Changing a nanobody against a lipoprotein-sorting protein

The target was the outer membrane lipoprotein-sorting protein from Acidobacteriota bacterium.

Target sequence: MTCAGTFRALAAAAVLGLGLAGDVPAQAQQKRDLSPDEVIRAFAAKESEFYQAWKQYTYRQIGEIRIVSYNGMPTRERLTLVSDVIFHDDGTREVKLVQKRGELRSVGWTTQDTDVINNLQPFALTAEELPRYNLKYEGKERVDELNCYVFSVKPKSTKGVDLGRYFDGKIWVDDTDLQIVRTVGRPVPQGSNNKFPEFETIRQVIDNQYWFPTWTHADDRLHFGGATAHVEETITYEQYKRFGSKATIDFSTTPADTPPKKPPEKPE

Starting nanobody, numbered sequentially like the target: QVQLVESGGGLVRTGGSLRLSCAASGSSSKPVVWKWYRQAPGLQREWIATISRIGSKKYASSVEGRFTGSRENEETVYLYLNNLEPEDTAVYYCEVQQPETFDSYWGQGTQVTVSS

A model of the two together, with the target as the first chain:
Amino acid sequence: MTCAGTFRALAAAAVLGLGLAGDVPAQAQQKRDLSPDEVIRAFAAKESEFYQAWKQYTYRQIGEIRIVSYNGMPTRERLTLVSDVIFHDDGTREVKLVQKRGELRSVGWTTQDTDVINNLQPFALTAEELPRYNLKYEGKERVDELNCYVFSVKPKSTKGVDLGRYFDGKIWVDDTDLQIVRTVGRPVPQGSNNKFPEFETIRQVIDNQYWFPTWTHADDRLHFGGATAHVEETITYEQYKRFGSKATIDFSTTPADTPPKKPPEKPE
Amino acid sequence: QVQLVESGGGLVRTGGSLRLSCAASGSSSKPVVWKWYRQAPGLQREWIATISRIGSKKYASSVEGRFTGSRENEETVYLYLNNLEPEDTAVYYCEVQQPETFDSYWGQGTQVTVSS
């Protein structure tokens, strides 16, 4: 909710308890935009909560990579990677390949390329991460039915860090839930070759509480095994299922296909 | 399965404008990326525009500044063609991918003819 807290009735005009001055009528909360600093504090807290909640889920990640010709047409070169994502008790994320269909013969696809796909989205701009970035407020922008505060996000420094450690781009923060709902940017630093695409990620509400990634898309020229190719990459994240630590332990012997029988939200 | 219908083509003089539409129906619940292509007589089909589910847009350099895509709703996108020139004469196609399988679906195309 975009309202910053509910205000109590101002019958307090006669009250000396100035501690109640923070409770203003609800109409004032509902009509006022937050300052950029207020928005940043709110979404950083929400990102920290999301990141901790996210570790309590399993989900299915489906990546499709297509080679695109010089005139923009998809070629017959297509690779589909279906994976189940789990989190271990120590919080480490494992992407377990379930099915691989197709191949990208012209580029010499490697495990490093698969790692890029697997790791495009788990980046979160938590309160712990934000001090590493400069944020600039860019104004408000409509995204579908949502009104969003928009920020550019740039790392303060990329010196001496692993390639792709940080995010450089823009984020959209819903003005009601004060959570990130869209990102567009790229992992940095890139090194000498363009290995990390510019990508767009959309989040959707899961379990009526957190905005989780559901879709990532990139359309870029990337360097593969000594070759450069125009690729389109699309990743979906679906079948989010929350688990208890005991339940996770109890079904560790089940292969893939243990998630709930129906997705959290049905496509129409 | 998913069915795509392009419409809005026609004959227009140089400098004119048209609005093309691409409507998706069938089992596809929420297409994630719409793409526009065109094929001029005797040439290979070429990509001209991409419109994401949330209306993010990308264009080929040959049409940037003149063509504008927009998303009407979850099932329909438009392509506005402005300042048309004879070299824009082509059959215009849209493509949609299903989110679960990534299968591509194409329409039959709509003819745009720009007279000098």

All structures and binding effects here are a prediction model's estimates, not measurements.

The first trial combined p.Ser56Ala in CDR2 with p.Thr101Ser and p.Phe102Trp in CDR3, and binding was expected to be weaker than that of the parent, the best design so far. Ser56 had grazed target Arg182 and Glu200, Thr101 had made a backbone hydrogen bond to target Arg78, and Phe102 had rested on target Ile62, Glu64 and Thr234. The variant could not be placed reliably, so the cause remained unclear. The parent stayed.

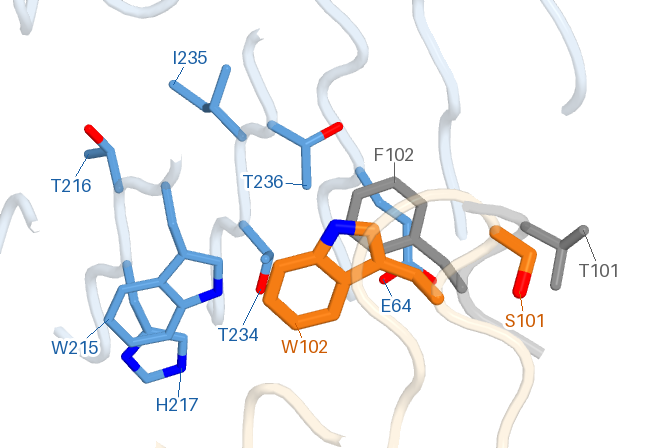
p.Phe102Trp and p.Thr101Ser laid onto the parent's pose near target Glu64, Trp215 and Thr234, with old side chains gray, new ones orange and target residues blue. The close-ups each come from a single predicted structure, whose polar contacts are dashed; only those that persist from model to model count as bonds in the text.

Following p.Ser29Thr in CDR1 and p.Phe102Asp, the modelled complex showed impaired binding. Ser29 had no steady contact to lose, whereas aspartate replaced a packing ring with a negative charge near target Glu64. That seemed the likelier cause, but the pose was too uncertain to confirm it. Both changes were dropped.

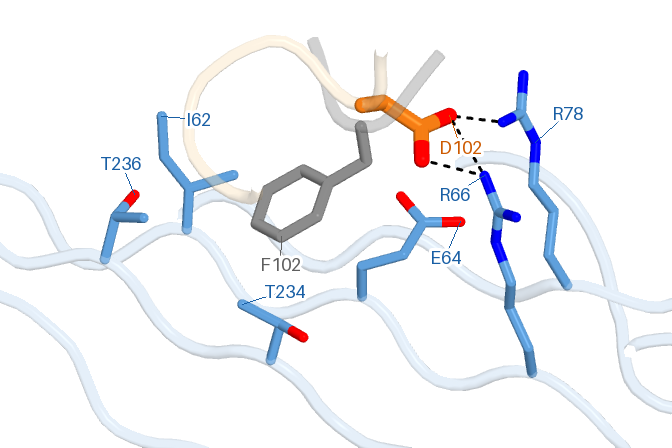
p.Phe102Asp with target Ile62, Glu64 and Thr234.

The pair p.Ile54Leu and p.Ser56Ile, both in CDR2, was predicted to weaken binding. Ile54 had nestled against target Val143, Arg182 and Ile202. Different branching or extra bulk may have spoiled the fit, but again no trustworthy pose emerged, and the parent remained.

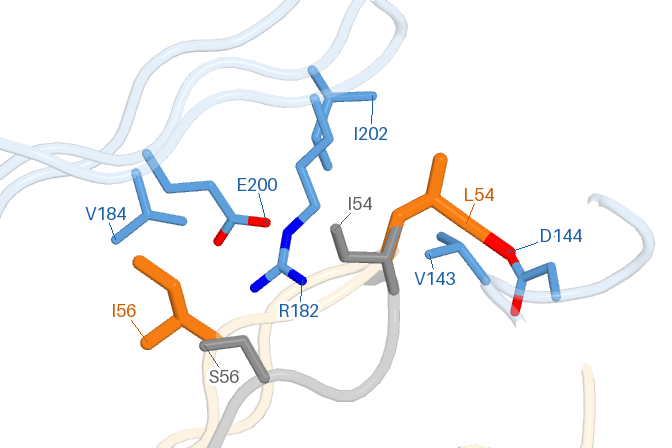
p.Ile54Leu and p.Ser56Ile with target Val143, Arg182, Glu200 and Ile202.

For the CDR2 variant p.Arg53Phe, binding was expected to be far stronger than the parent's. Arginine had only brushed target Asp144, Ile202 and Gln204, while phenylalanine lay against target Ile202 and Trp215. This hydrophobic patch probably suited a ring better than a flexible, charged chain. The variant became the parent.

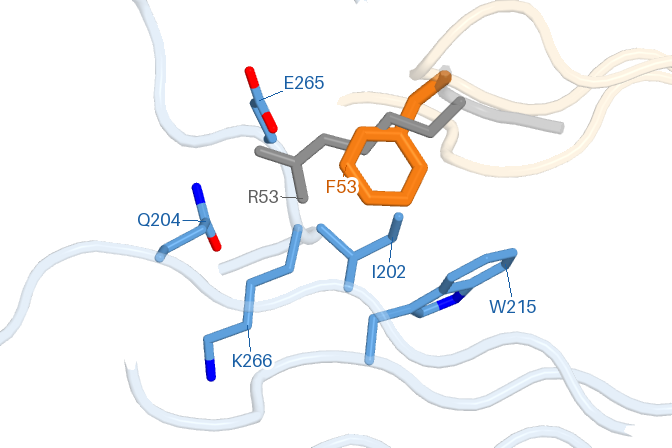
p.Arg53Phe with target Ile202, Gln204 and Trp215.

After p.Gln97Asn and p.Phe102Tyr in CDR3, modelled binding was greatly impaired. Asn97 kept the hydrogen bond to target Glu64 but no longer packed against target Arg66. The binder shifted, and Tyr102 lay on target Thr80 and Arg101, away from phenylalanine's site. The shorter amide or the added hydroxyl could have been responsible. New contacts elsewhere did not compensate, and neither change was kept.

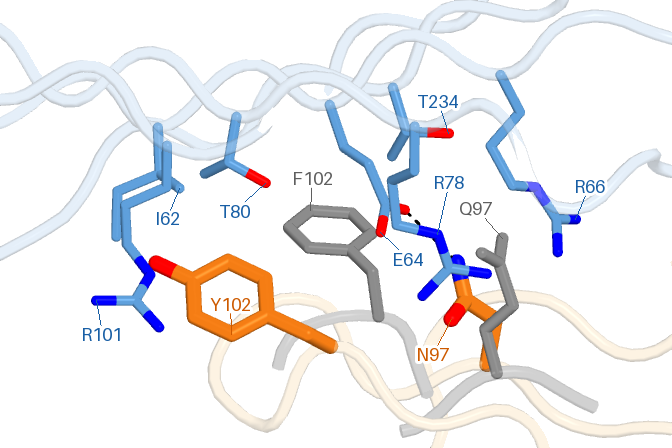
p.Phe102Tyr and p.Gln97Asn with target Ile62, Glu64, Thr80 and Arg101.

Together, p.Val32Leu in CDR1 and p.Ser104Arg in CDR3 were predicted to strengthen binding. Leu32 packed on target Trp215, as valine had. Ser104 had hydrogen-bonded to target Arg66, whereas Arg104 formed salt bridges with target Glu64 and Glu232 and lay against target Arg66 and Pro74. The two acids plausibly offset having two arginines so close. The pose also moved, and binder Glu95 lost its salt bridge to target Arg66. Neither change could be credited alone, and both entered the parent.

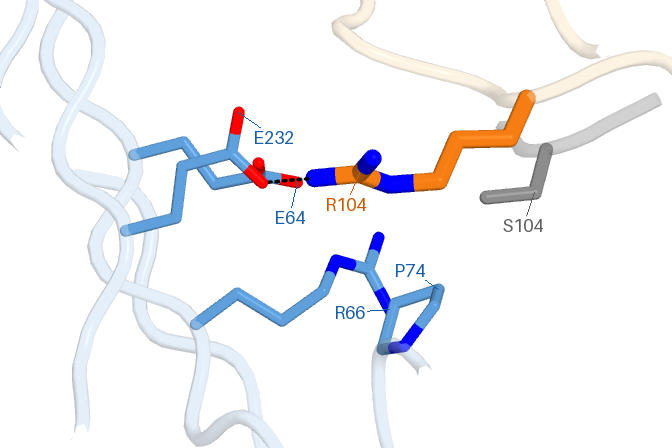
p.Ser104Arg with target Glu64, Arg66, Pro74 and Glu232.

With p.Phe102Leu and p.Arg104Tyr, binding was expected to be on par with the parent's. Leu102 covered much of phenylalanine's site, including target Ile62, Glu64 and Thr234. Tyr104 gave up both salt bridges and simply packed on target Arg66, but binder Glu95 regained its bridge to that arginine. Gains and losses may have balanced, and the parent was retained.

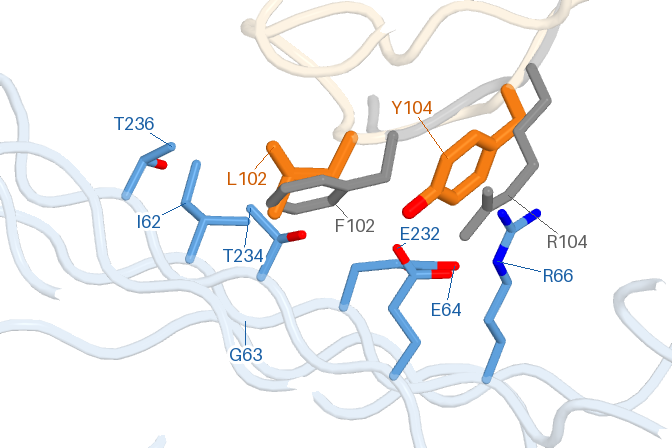
p.Phe102Leu and p.Arg104Tyr with target Ile62, Glu64, Arg66 and Glu232.

Following p.Ile54Leu and p.Arg104Tyr, the modelled complex showed severely impaired binding. Leu54 kept isoleucine's contacts with target Val143 and Ile202 and added packing and a backbone hydrogen bond with target Arg182. Tyr104 again lacked arginine's salt bridges, the pose shifted, and binder Thr101 and Asp103 lost their bonds to target Arg78. Since Tyr104 had just been tolerated, its cost perhaps depended on the accompanying change. The pair was discarded.

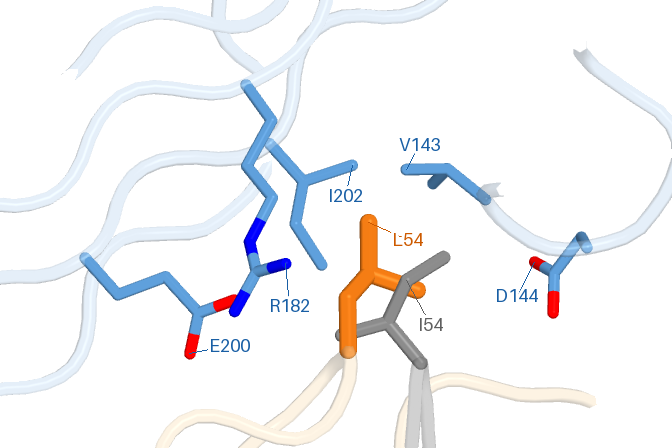
p.Ile54Leu with target Val143, Arg182 and Ile202.

The combination of p.Ser52Lys and p.Ile54Tyr in CDR2 with p.Pro99Arg in CDR3 was predicted to strengthen binding greatly. Ser52 and Pro99 had hardly reached the target. Lys52 now formed a salt bridge with target Glu200 and a hydrogen bond with target His217, while Arg99 hydrogen-bonded to target Gln204 and Thr214 and lay on target Trp215. Tyr54 extended isoleucine's packing to target Asp144 and Arg182, bonding to the latter through backbone.

Binder Lys30 and Lys35 also gained salt bridges to target Asp144 and Asp219, respectively, although Phe53 left its hydrophobic patch and Arg104 lost its bridge to target Glu64. Longer side chains apparently reached partners that had gone unused. All three changes were carried forward.

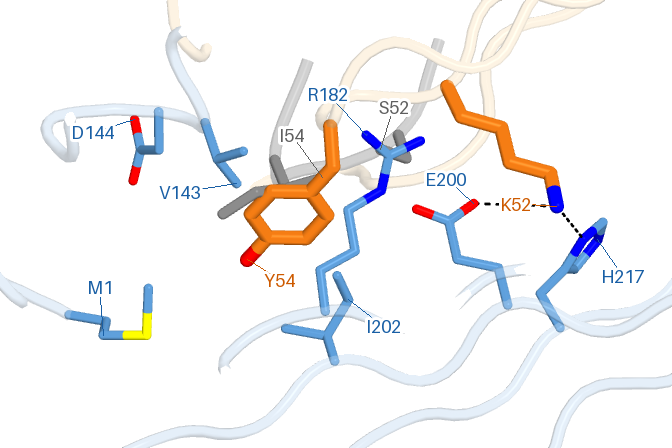
p.Ile54Tyr and p.Ser52Lys with target Val143, Asp144, Arg182, Glu200 and His217.

For the variant carrying p.Tyr54Leu and p.Arg104Tyr, binding was expected to be far weaker than the parent's. Leu54 lost tyrosine's contact with target Asp144, and Tyr104 traded the salt bridge with target Glu232 for a hydrogen bond to target Arg66. Binder Lys30 lost its salt bridge, and Arg99 let go of target Thr214 and Trp215, suggesting that the disturbance spread across the loops. The parent stayed.

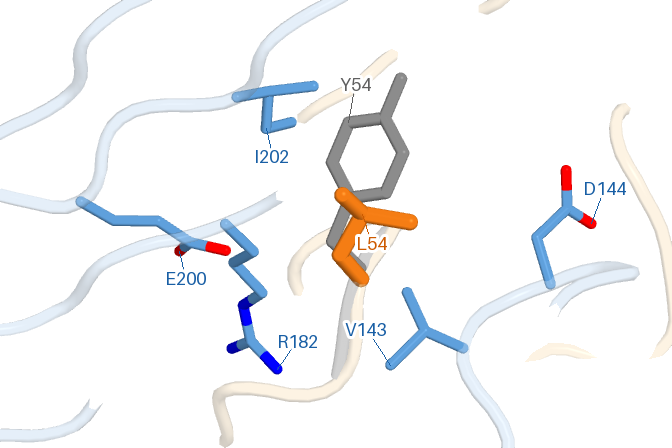
p.Tyr54Leu, with the old binder laid onto the new pose, near target Val143, Asp144 and Arg182.

After p.Tyr54Leu alone, modelled binding was impaired. Leucine preserved tyrosine's contacts except the one with target Asp144, so the ring's broader reach probably mattered. The milder decline also suggested that Tyr104 had added to the previous trial's loss. Tyr54 was retained.

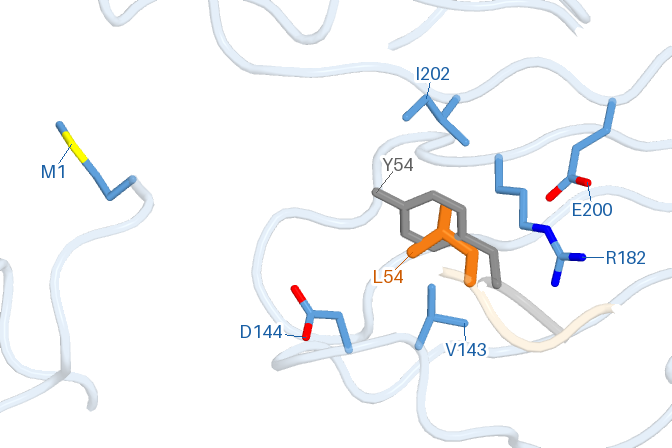
p.Tyr54Leu with target Val143, Asp144, Arg182 and Ile202.

Making p.Phe53Leu and p.Arg99Lys together was predicted to weaken binding. Phe53 had by now settled against target Asp144, while Leu53 found no steady partner. Lys99 rested on target Thr236, without arginine's hydrogen bonds or its packing on target Trp215. Lysine kept the charge, so arginine's flat, multiply bonding tip may have been what counted, though the changes were not separated. Both were dropped.

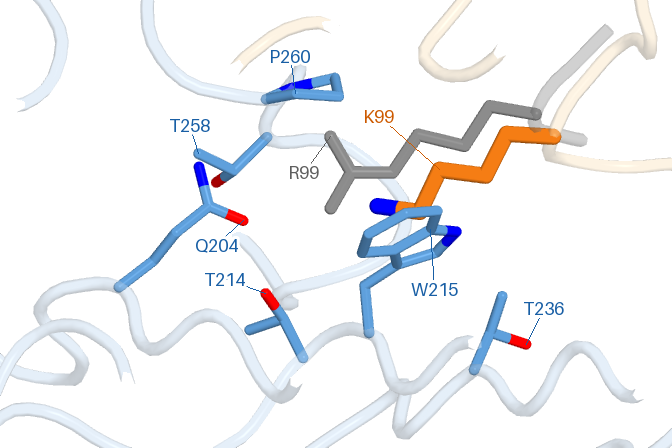
p.Arg99Lys with target Gln204, Thr214, Trp215 and Thr236.

With p.Val33Ile in CDR1, p.Tyr54Leu and p.Arg104Tyr, binding was expected to be much weaker than the parent's. Ile33 kept valine's contact with target His217 but exchanged target Trp215 for Thr234. Leu54 slid from target Val143 and Arg182 toward Gln204, and Tyr104 lacked the bridge to target Glu232. The latter two changes had already produced a large predicted loss, so little could be concluded about Ile33. The parent remained.

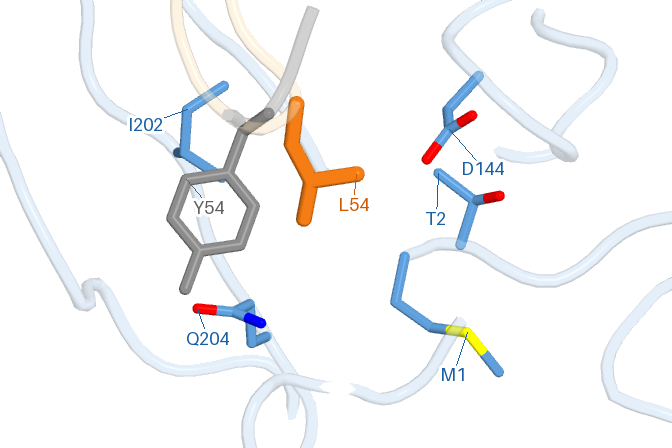
p.Tyr54Leu, with the old binder laid onto the new pose, near target Asp144, Ile202 and Gln204.

Following p.Tyr54Leu and the CDR3 change p.Asp103Glu, the modelled complex showed impaired binding. The longer Glu103 formed a salt bridge with target Arg78, which aspartate had only skimmed. However, Leu54 again missed target Asp144, and binder Ser56 and Arg99 lost hydrogen bonds to target Glu200 and Thr214, respectively. The new bridge apparently could not make up for losing tyrosine, and neither change was kept.

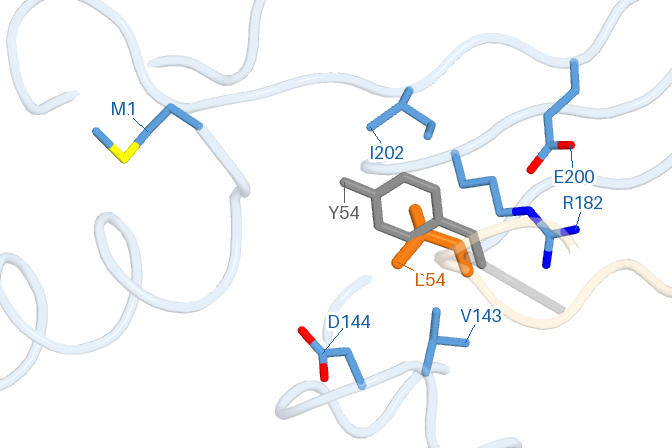
p.Tyr54Leu with target Val143, Asp144, Arg182 and Glu200.

The best design carried p.Val32Leu, p.Ser52Lys, p.Arg53Phe, p.Ile54Tyr, p.Pro99Arg and p.Ser104Arg. It had a confidently modelled interface and was predicted to bind far more strongly than the starting nanobody.

Final sequence: QVQLVESGGGLVRTGGSLRLSCAASGSSSKPLVWKWYRQAPGLQREWIATIKFYGSKKYASSVEGRFTGSRENEETVYLYLNNLEPEDTAVYYCEVQQRETFDRYWGQGTQVTVSS

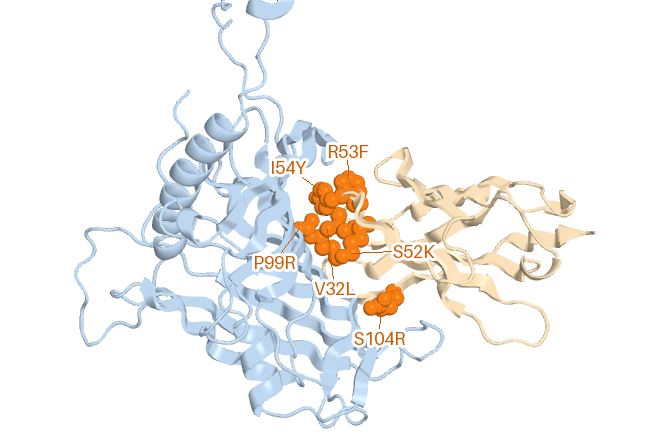
The whole final complex, with the target pale blue, the binder pale orange and side chains differing from the start as orange spheres.

Overall, the predictions favored aromatic rings at binder positions 53 and 54, beside the target patch around Val143, Asp144, Arg182 and Ile202. Only these two positions were tested singly. As parts of combinations, the predictions favored Lys52 reaching target Glu200, Arg99 reaching target Gln204, Thr214 and Trp215, and Arg104 reaching target Glu232. Aliphatic side chains at binder positions 32 and 33 covered target Trp215, and position 102 seemed to suit phenylalanine or leucine against target Ile62. The unchanged framework residues Tyr37, Gln44, Arg45, Trp47 and Trp106 held the target loop from Tyr70 to Pro74.

The predictions argued against leucine at binder position 54, especially alongside Tyr104. More tentatively, since these came only with other changes, they disfavored aspartate, tyrosine or tryptophan at 102, and leucine at 53 paired with lysine at 99.